The target is a bacterial DUF86 domain-containing protein: MTQHDDRVRIRHALDAARKILASTKSWSRKDLDLEQLPTLGLIRLLEVIGEAAAQVSVETQAAHPDVPWRKMTGLRHRLIHGYFNVNLDIVWDTIQEDLPPLIRSLDQALRTLGTD

The starting binder is a nanobody, numbered sequentially along its chain: QVQLVESGGGLVQAGGSLKVSCAASGRTFRRRSIAWFRQAPGKEREFVSGIDSRGSTDYADSVKGRFTISRDNTKNTVSLQMDSLKPEDTAVYYCAADQYALLFGDAPEQYVYWGQGTQVTVSS

Here is the predicted structure of the unmutated complex.
């Protein structure tokens, strides 16, 4: 995996995280509802974050140890525990508590890898 | 702001047990992952165990099955029960608080608050 590919993957995770925060800015926990398309979309974007992290090279992960690569990669497993079994409390906590610092760490990683 | 104070270190014979505790102050303790790291002389700090805000745990391979991490949110403490201790476990043990509630990692660079450490010495 090249440095260009790593930048693309980090960009994907960053864009997904930012979209989740923008979409939930006025929400509370009760607005998460698996019967509603917006909630399914948020869960899919969280999966994109994990899939993108899994594709970043070991070399880039080692260069940015402040990013929680292993837990990002495992994010889908933490959120989903079988058919129709999504832990919405974990979804909410991930969005509210962990996405803001994650965005800062991913943005810094992109700056270090360069803009080109 | 979080302040962390370790306690419970000491000298123990190989094969013995010891419990170290981390007392935390600050209003956001329950919302943070907490981990134990250790540092032997001349070595880098290494991850021992972590526990997230919802009680999910992780362990370094070298301590799995011998160490158990737990948290008590009513006392704002995180404890590490260390059983079957070996001389190789001798180190200063540090607790640390992550900026993440759930996405804790095994790298010291993720951790923003650190205790002063407590010495654990395992004699052969």
């Amino acid at each position: 995996m090249t440095q260009h590919d790593d930048r693309v993957r980090i960009r994907h995770a960053l864009d997904a995280a930012r979209k989740i925060l923008a979409s939930t800015k006025s929400w509370s926990r009760k607005d998460l509802d698996l019967e509603q398309l917006p909630t399914l979309g948020l869960i899919r974007l969280l999966e994109v974050i994990g899939e993108a992290a899994a594709q970043v090279s070991v070399e880039t992960q080692a260069a940015h140890p402040d990013v929680p690569w292993r837990k990002m990669t495992g994010l889908r497993h933490r959120l989903i525990h079988g058919y129709f079994n999504v832990n919405l409390d974990i979804v909410w906590d991930t969005i509210q508590e962990d996405l803001p610092p994650l965005i800062r760490s991913l943005d810094q990683a992109l700056r270090t890898l360069g803009t080109d | 702001q979080v302040q962390l104070v370790e306690s419970g270190g000491g000298l123990v014979q190989a094969g013995g047990s010891l419990k170290v505790s981390c007392a935390a102050s600050g209003r956001t303790f329950r919302r943070r992952s907490i981990a134990w790291f250790r540092q032997a002389p001349g070595k880098e700090r290494e991850f021992v165990s972590g526990i997230d805000s919802r009680g999910s745990t992780d362990y370094a391979d070298s301590v799995k099955g011998r160490f158990t991490i737990s948290r008590d949110n009513t006392k704002n403490t995180v404890s590490l029960q260390m059983d079957s201790l070996k001389p190789e476990d001798t180190a200063v043990y540090y607790c640390a608080a992550d900026q993440y509630a759930l996405l804790f990692g095994d790298a010291p660079e993720q951790y923003v608050y650190w205790g002063q450490g407590t010495q654990v010495t395992v004699s052969s």

All structures and outcomes described here are computed, and none has been measured.

The first step makes the replacements Arg31Lys, Ser56Gly and Gln99Lys, giving what is likely a better binder than the starting design. Lys31 in CDR1 keeps the salt bridge to target Glu97, position 56 in CDR2 still only grazes target Arg78, and Lys99 in CDR3 rests on target Pro101 as glutamine did. The new packing lies elsewhere, with binder Arg54 reaching target Asp89 and binder Leu102 reaching target Thr94. No single replacement can take the credit, and all three pass into the incumbent, the best design so far.

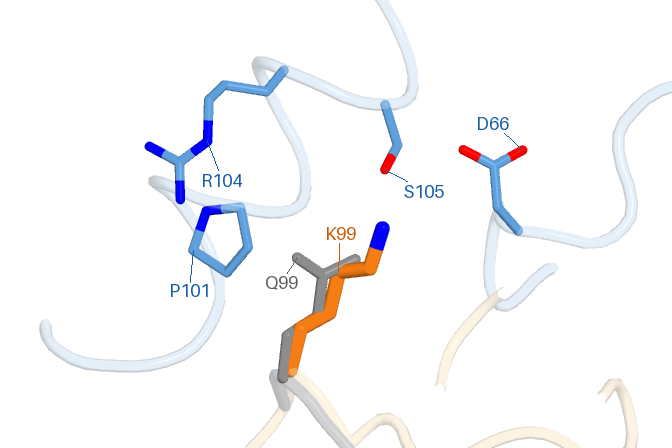
Gln99Lys near target Asp66, Pro101, Arg104 and Ser105, with the old side chain in gray, the new one in orange and target residues in blue. Throughout, dashed lines are the polar contacts of just the one model drawn; only those that persist from model to model count as bonds in the text.

Predicted affinity for the Tyr100Lys variant falls sharply. In the incumbent, this CDR3 tyrosine packs against target Pro68, Asp98, Pro101 and Leu102 and hydrogen bonds to target Ser105. With lysine, no reliable pose emerges. A flexible, charged chain is probably a poor substitute for a broad ring on this largely nonpolar patch, and tyrosine stays.

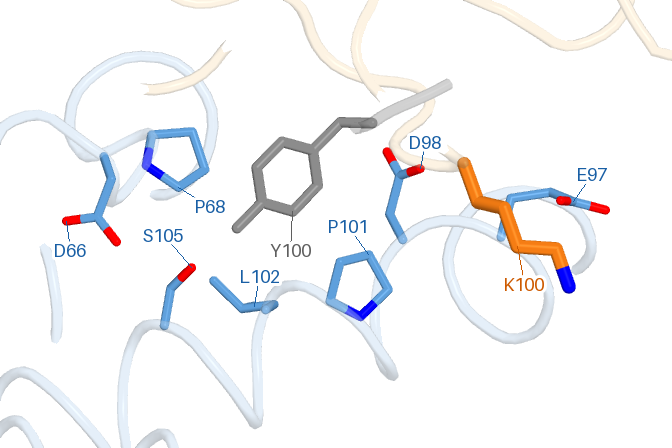
Tyr100Lys overlaid on the incumbent's pose, with target Pro68, Asp98, Pro101, Leu102 and Ser105.

The variant with Ser33Ala in CDR1 and Ser53Thr in CDR2 is expected to lose much of its affinity. Neither serine touches the target steadily, yet the variant cannot be placed with confidence. The contacts do not explain the loss, and the incumbent stands.

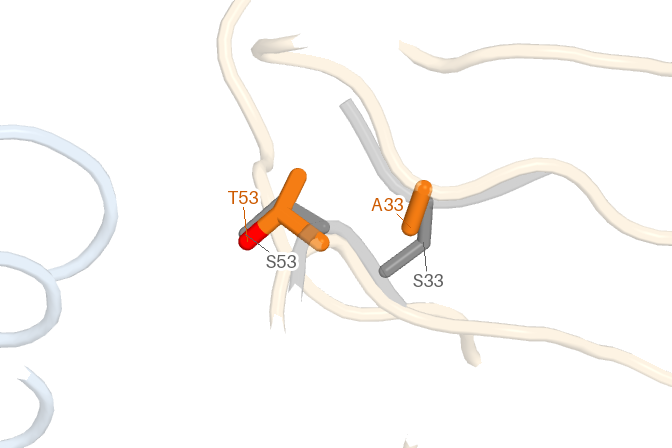
Ser33Ala and Ser53Thr overlaid on the incumbent's pose, with no target residue near enough to draw.

Arg30Ser, Ser33Ala and Val112Ile together likely make a far poorer binder than the incumbent. These CDR1 and CDR3 positions have no stable target contact, but the binding mode again becomes uncertain. Ser33Ala is shared with the previous step, which raises suspicion without isolating it. None of the replacements is kept.

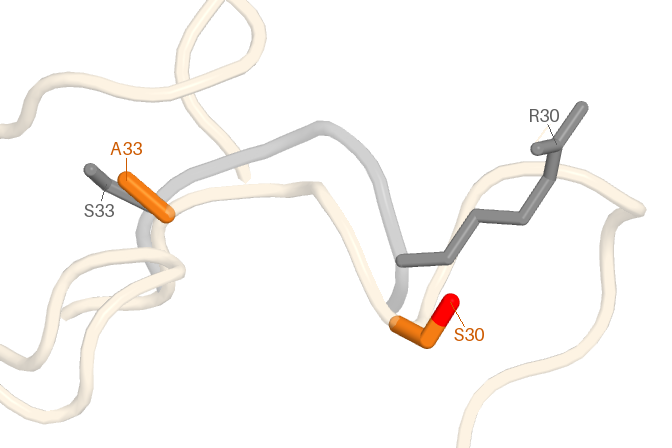
Arg30Ser and Ser33Ala overlaid on the incumbent's pose, with no target residue within drawing range.

With Arg54Gly, Gly56Tyr and Leu102Arg, predicted affinity drops steeply, and no dependable pose remains. Binder Arg54 normally packs on target Asp89 and Ile90 and forms a salt bridge with Asp93, none of which glycine's missing side chain can supply. Binder Leu102 lies against target Ile90, Asp93 and Thr94, so arginine would bring charge to a partly nonpolar site. Tyrosine also adds bulk where Gly56 skims target Arg78. Any of these could contribute, and the set is dropped.

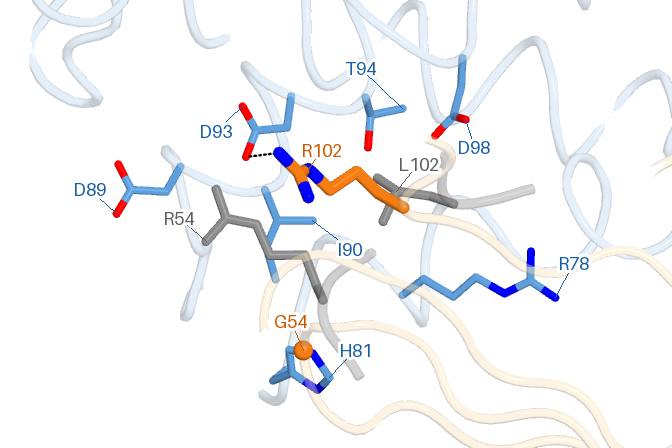
Leu102Arg and Arg54Gly with target Arg78, Asp89, Ile90, Asp93, Thr94 and Asp98.

The variant carrying Asp52Trp, Leu102Gly and Leu103Ile is predicted to bind far more weakly, with no trustworthy placement. Tryptophan cannot replace the salt bridge from binder Asp52 to target Arg78, and glycine gives up the leucine's packing. Binder Leu103 lies on target Pro68, Lys71 and Asp98, and both leucines hydrogen bond through their backbone to that aspartate. Isoleucine branches closer to the backbone and might disturb this arrangement, though its own effect is unknown. The incumbent is retained.

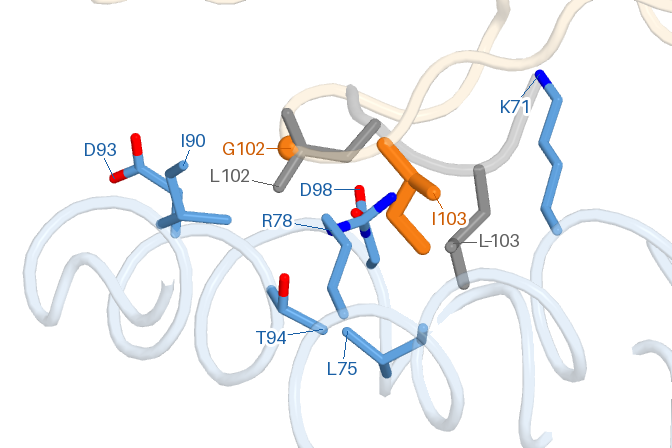
Leu103Ile and Leu102Gly with target Lys71, Leu75, Ile90, Thr94 and Asp98.

Leu102Glu with Leu103Val likely gives a much poorer binder, again without a settled pose. Glutamate would put a negative charge near target Asp93 and Asp98, where repulsion is plausible. Valine is shorter than leucine and may not span target Pro68 and Lys71. Both leucines stay.

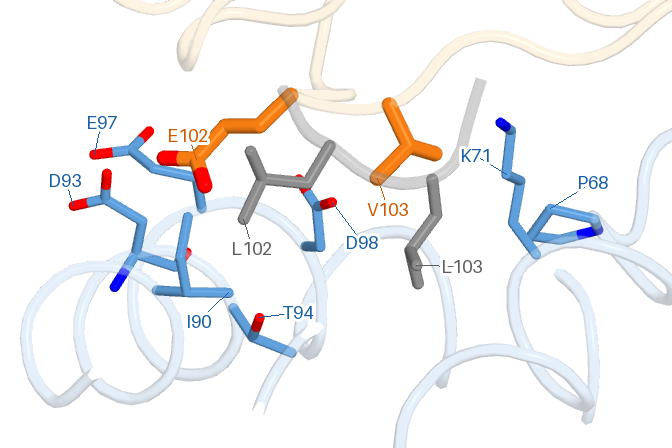
Leu102Glu and Leu103Val overlaid on the incumbent's pose, with target Pro68, Lys71, Ile90, Asp93 and Asp98.

Predicted affinity for the Phe104Val and Gln110Glu variant goes down by a wide margin, and its pose is unresolved. In the incumbent's CDR3, Phe104 packs on target Lys71 and Gln110 on target Asp66 and Pro68. Valine offers less surface to the lysine's hydrocarbon stem, while glutamate sets an acid beside an acid. Either could account for the loss, and neither is adopted.

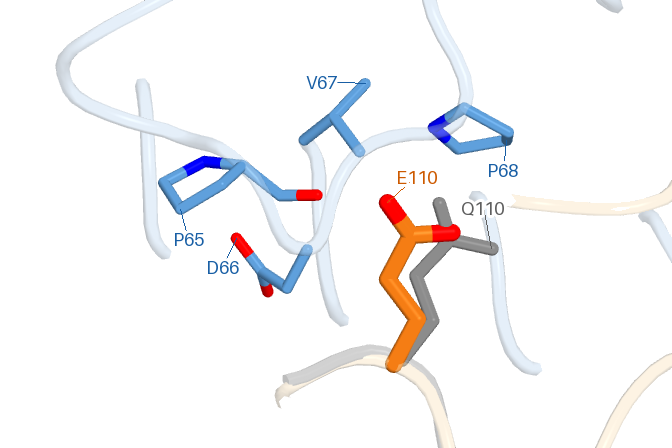
Gln110Glu overlaid on the incumbent's pose, with target Pro65, Asp66, Val67 and Pro68.

The variant combining Tyr100Arg, Phe104Thr and Ala107Met is expected to lose a great deal of affinity. It has no convincing pose. It removes the rings that cover the target's Pro68 and Pro101 patch and its Lys71, and enlarges the small CDR3 residue touching target Pro65. The result agrees with Tyr100Lys in suggesting that a long cation cannot stand in for tyrosine, although the other replacements may contribute. The incumbent is unchanged.

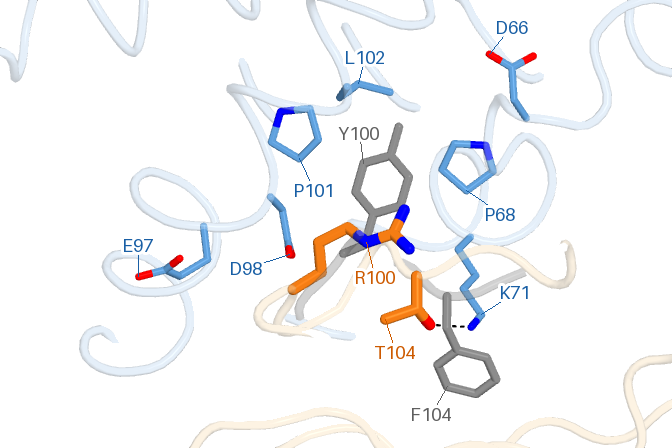
Tyr100Arg and Phe104Thr with target Pro68, Lys71, Asp98, Pro101 and Leu102.

Tyr100Lys paired with Leu102Asn is likely far poorer than the incumbent and cannot be reliably positioned. Asparagine would offer a polar amide to target Ile90 and Thr94 in place of leucine's hydrocarbon. Since Tyr100Lys alone already loses the pose, this step says little about asparagine, and both are discarded.

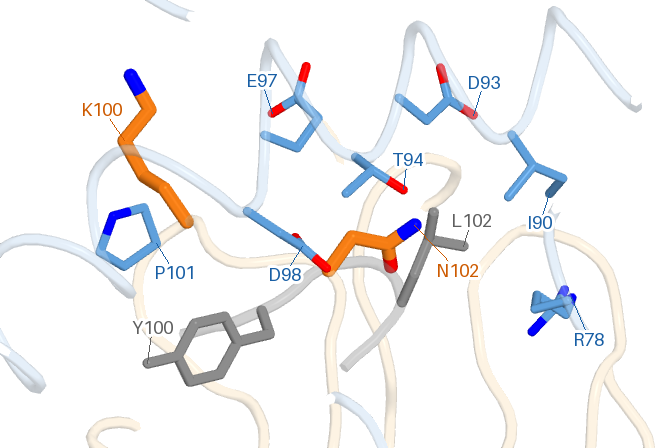
Tyr100Lys and Leu102Asn overlaid on the incumbent's pose, with target Ile90, Asp93, Thr94, Asp98 and Pro101.

Predicted affinity for the Arg54Gln variant goes down. Glutamine still packs on target Ile90, but the salt bridge to target Asp93 becomes a neutral hydrogen bond and the contact with target Asp89 disappears. As a lone replacement, this is good evidence that arginine's charge and reach suit the acidic patch. Arg54 stays.

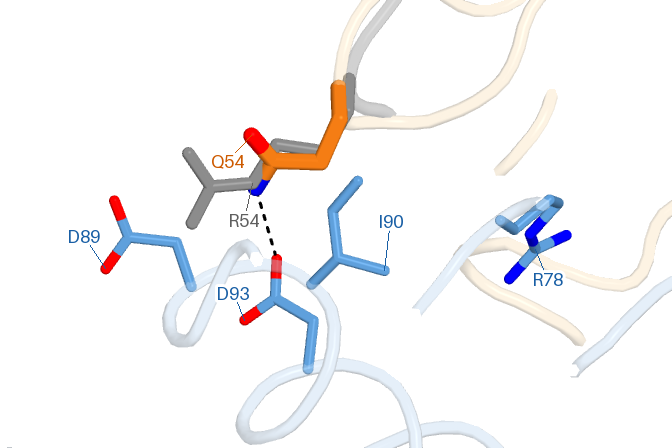
Arg54Gln with target Arg78, Asp89, Ile90 and Asp93.

The variant with Leu103Met and Ala107Phe is expected to lose affinity. Met103 preserves the leucine's packing and backbone hydrogen bond and extends to target Leu75. Phe107 touches target Pro65 as alanine did, and binder Asp106 gains a salt bridge to target Arg70. The added contacts do not explain the decline, though methionine's flexibility or phenylalanine's bulk may carry a cost. The pair is not kept.

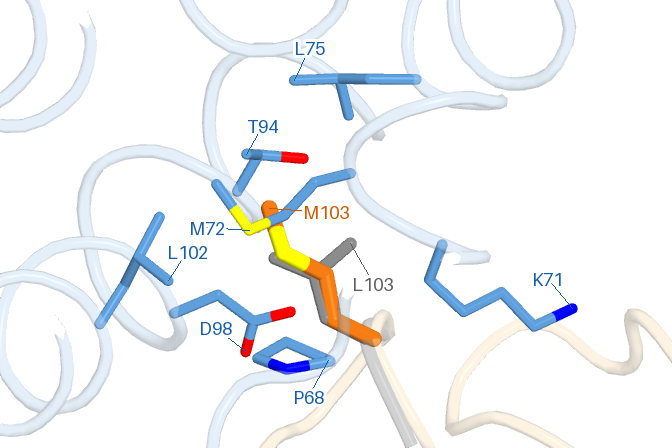
Leu103Met with target Pro68, Lys71, Met72, Leu75 and Asp98.

Asp98Ser in the binder likely makes a far better binder than the incumbent. Neither the old nor the new CDR3 residue contacts the target steadily. Elsewhere, binder Gln110 gains hydrogen bonds to the backbone of target Pro65 and Val67, while binder Arg54 loses its packing on target Ile90. The effect appears indirect: serine may let CDR3 settle more favorably, or removing the charge may ease the approach to the target's acidic Glu97 and Asp98. This variant becomes the incumbent.

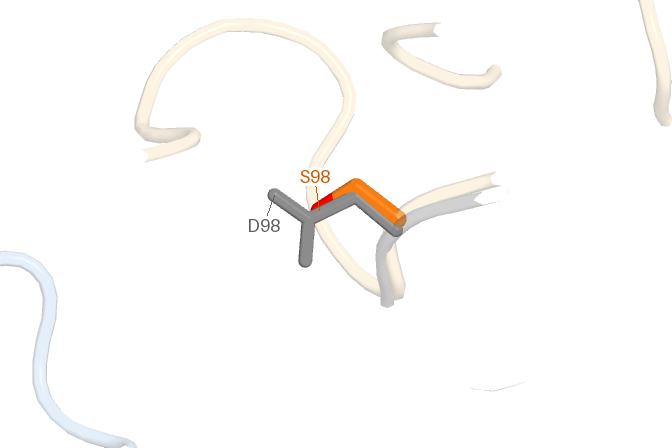
Asp98Ser in the binder, with no target residue close enough to draw.

With Ala101Tyr and Phe104Val, predicted affinity falls heavily and the pose becomes uncertain. Binder Ala101 packs on target Glu97 and makes a backbone hydrogen bond to target Asp98, a close approach that may leave no room for tyrosine. Valine again withdraws the ring from target Lys71. The two effects cannot be separated, and the incumbent holds.

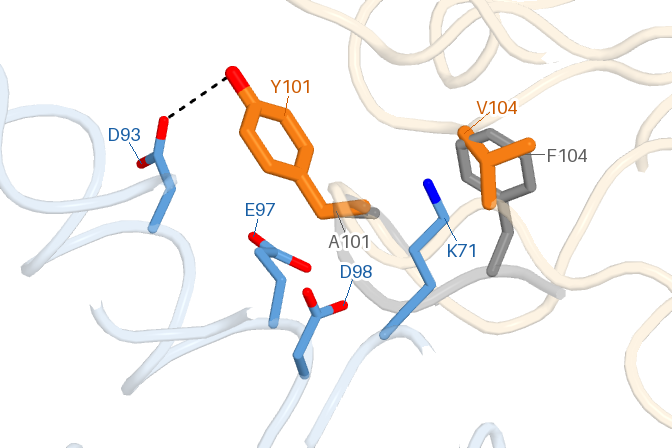
Ala101Tyr and Phe104Val with target Lys71, Asp93, Glu97 and Asp98.

The Asp52Asn, Leu103Arg and Phe104Leu variant is predicted to suffer a large loss of affinity, leaving no credible pose. Asparagine neutralizes the partner of target Arg78. Arginine would bring a positive charge beside target Lys71, where leucine provided nonpolar packing, and Leu104 lacks the flat face that phenylalanine offers that same lysine. All are plausible causes, and none of the replacements goes forward.

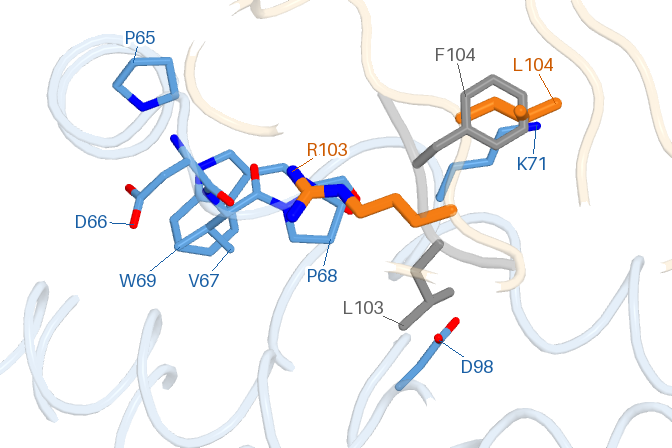
Leu103Arg and Phe104Leu overlaid on the incumbent's pose, with target Pro68, Trp69, Lys71 and Asp98.

Ser33Ala and Ser53Thr, now made alongside binder Ser98, likely give a better binder than the incumbent. Position 33 remains out of steady contact, and position 53 only brushes target Asp93 before and after. Binder Arg54 regains its packing on target Ile90, and binder Asp58 now packs on target Lys71, which suggests a small adjustment of CDR2. This same pair was strongly disfavored earlier, and Asp98Ser is the only difference between the two backgrounds, so its predicted effect depends on that residue. Both replacements join the incumbent.

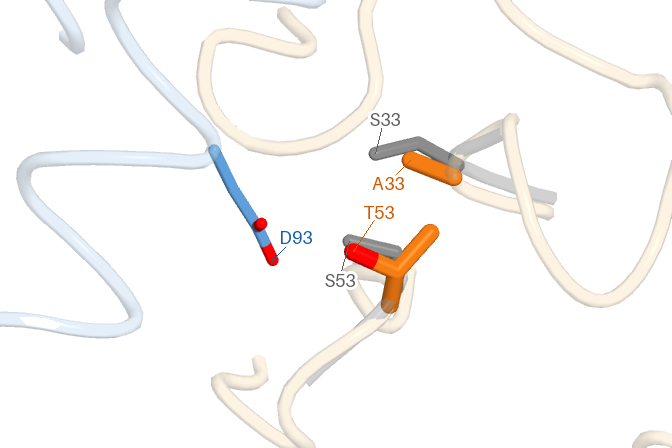
Ser33Ala and Ser53Thr with target Asp93.

Predicted affinity for the Tyr100Val, Phe104Arg and Gln110Arg variant is much lower, with no well-defined pose. Valine is nonpolar but probably too small to cover the tyrosine's patch, and Arg104 would face the like charge of target Lys71. Arg110 could in principle pair with target Asp66, but may not reproduce glutamine's hydrogen bonds to the backbone of target Pro65 and Val67. The set is rejected.

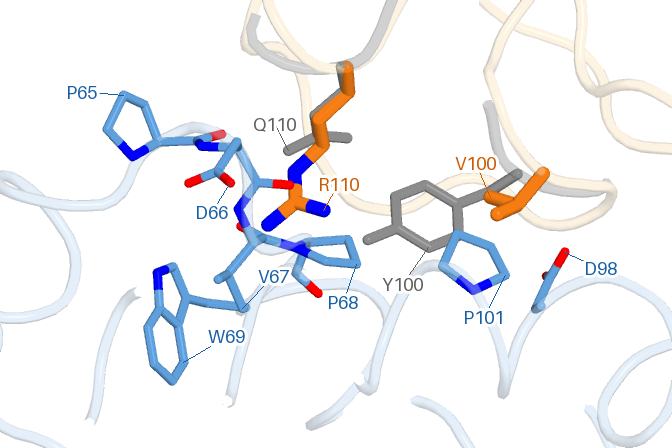
Tyr100Val and Gln110Arg overlaid on the incumbent's pose, with target Pro65, Asp66, Val67, Pro68, Asp98 and Pro101.

The best design overall carries Arg31Lys, Ser33Ala, Ser53Thr, Ser56Gly, Asp98Ser and Gln99Lys, and is predicted to bind far better than the start, with a confidently modelled interface: QVQLVESGGGLVQAGGSLKVSCAASGRTFRKRAIAWFRQAPGKEREFVSGIDTRGGTDYADSVKGRFTISRDNTKNTVSLQMDSLKPEDTAVYYCAASKYALLFGDAPEQYVYWGQGTQVTVSS

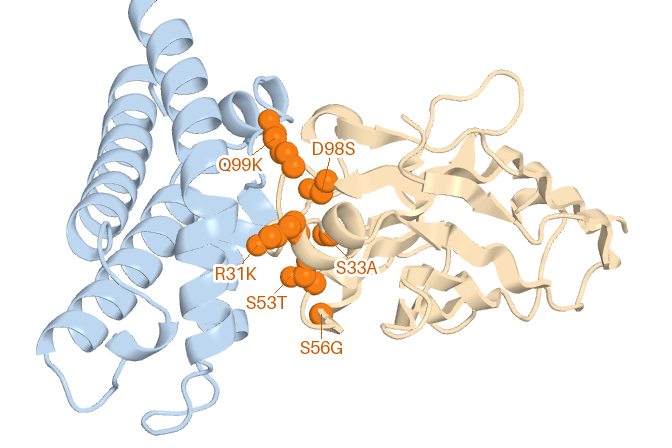
The final complex, with the target in pale blue, the binder in pale orange and the side chains that differ from the start as orange spheres.

The predictions favor a binder whose CDR3 presents the backbone of positions 101 to 103 to target Asp98 and surrounds it with nonpolar packing. That means tyrosine at 100 over target Pro68, Pro101 and Leu102, a small alanine at 101, leucines at 102 and 103 against target Ile90 and Pro68 respectively, and phenylalanine at 104 on target Lys71. Of these, only Tyr100 is tested alone, so the case for the others rests on contacts and combined replacements. Binder Ala107, Glu109 and Gln110 cover the target loop from Pro65 to Pro68, with the glutamine bonding to its backbone.

Around this core, the predictions favor complementary charges. In the best design, binder Arg54 pairs with target Asp89 and Asp93, Lys31 with target Glu97, Asp52 with target Arg78, and Asp58 with target Lys71, having started on Arg70. Binder Lys99 hydrogen bonds to target Ser105, a role first held by Tyr100. Just off the interface, serine is strongly preferred to aspartate at binder position 98, and Ala33 with Thr53 is favored only once that serine is present.

The changes to avoid, on these predictions, are charging or shrinking the nonpolar CDR3 core, neutralizing Arg54, and adding bulk merely to make more contacts. The predicted gains come from leaving that core intact and adjusting the residues around it.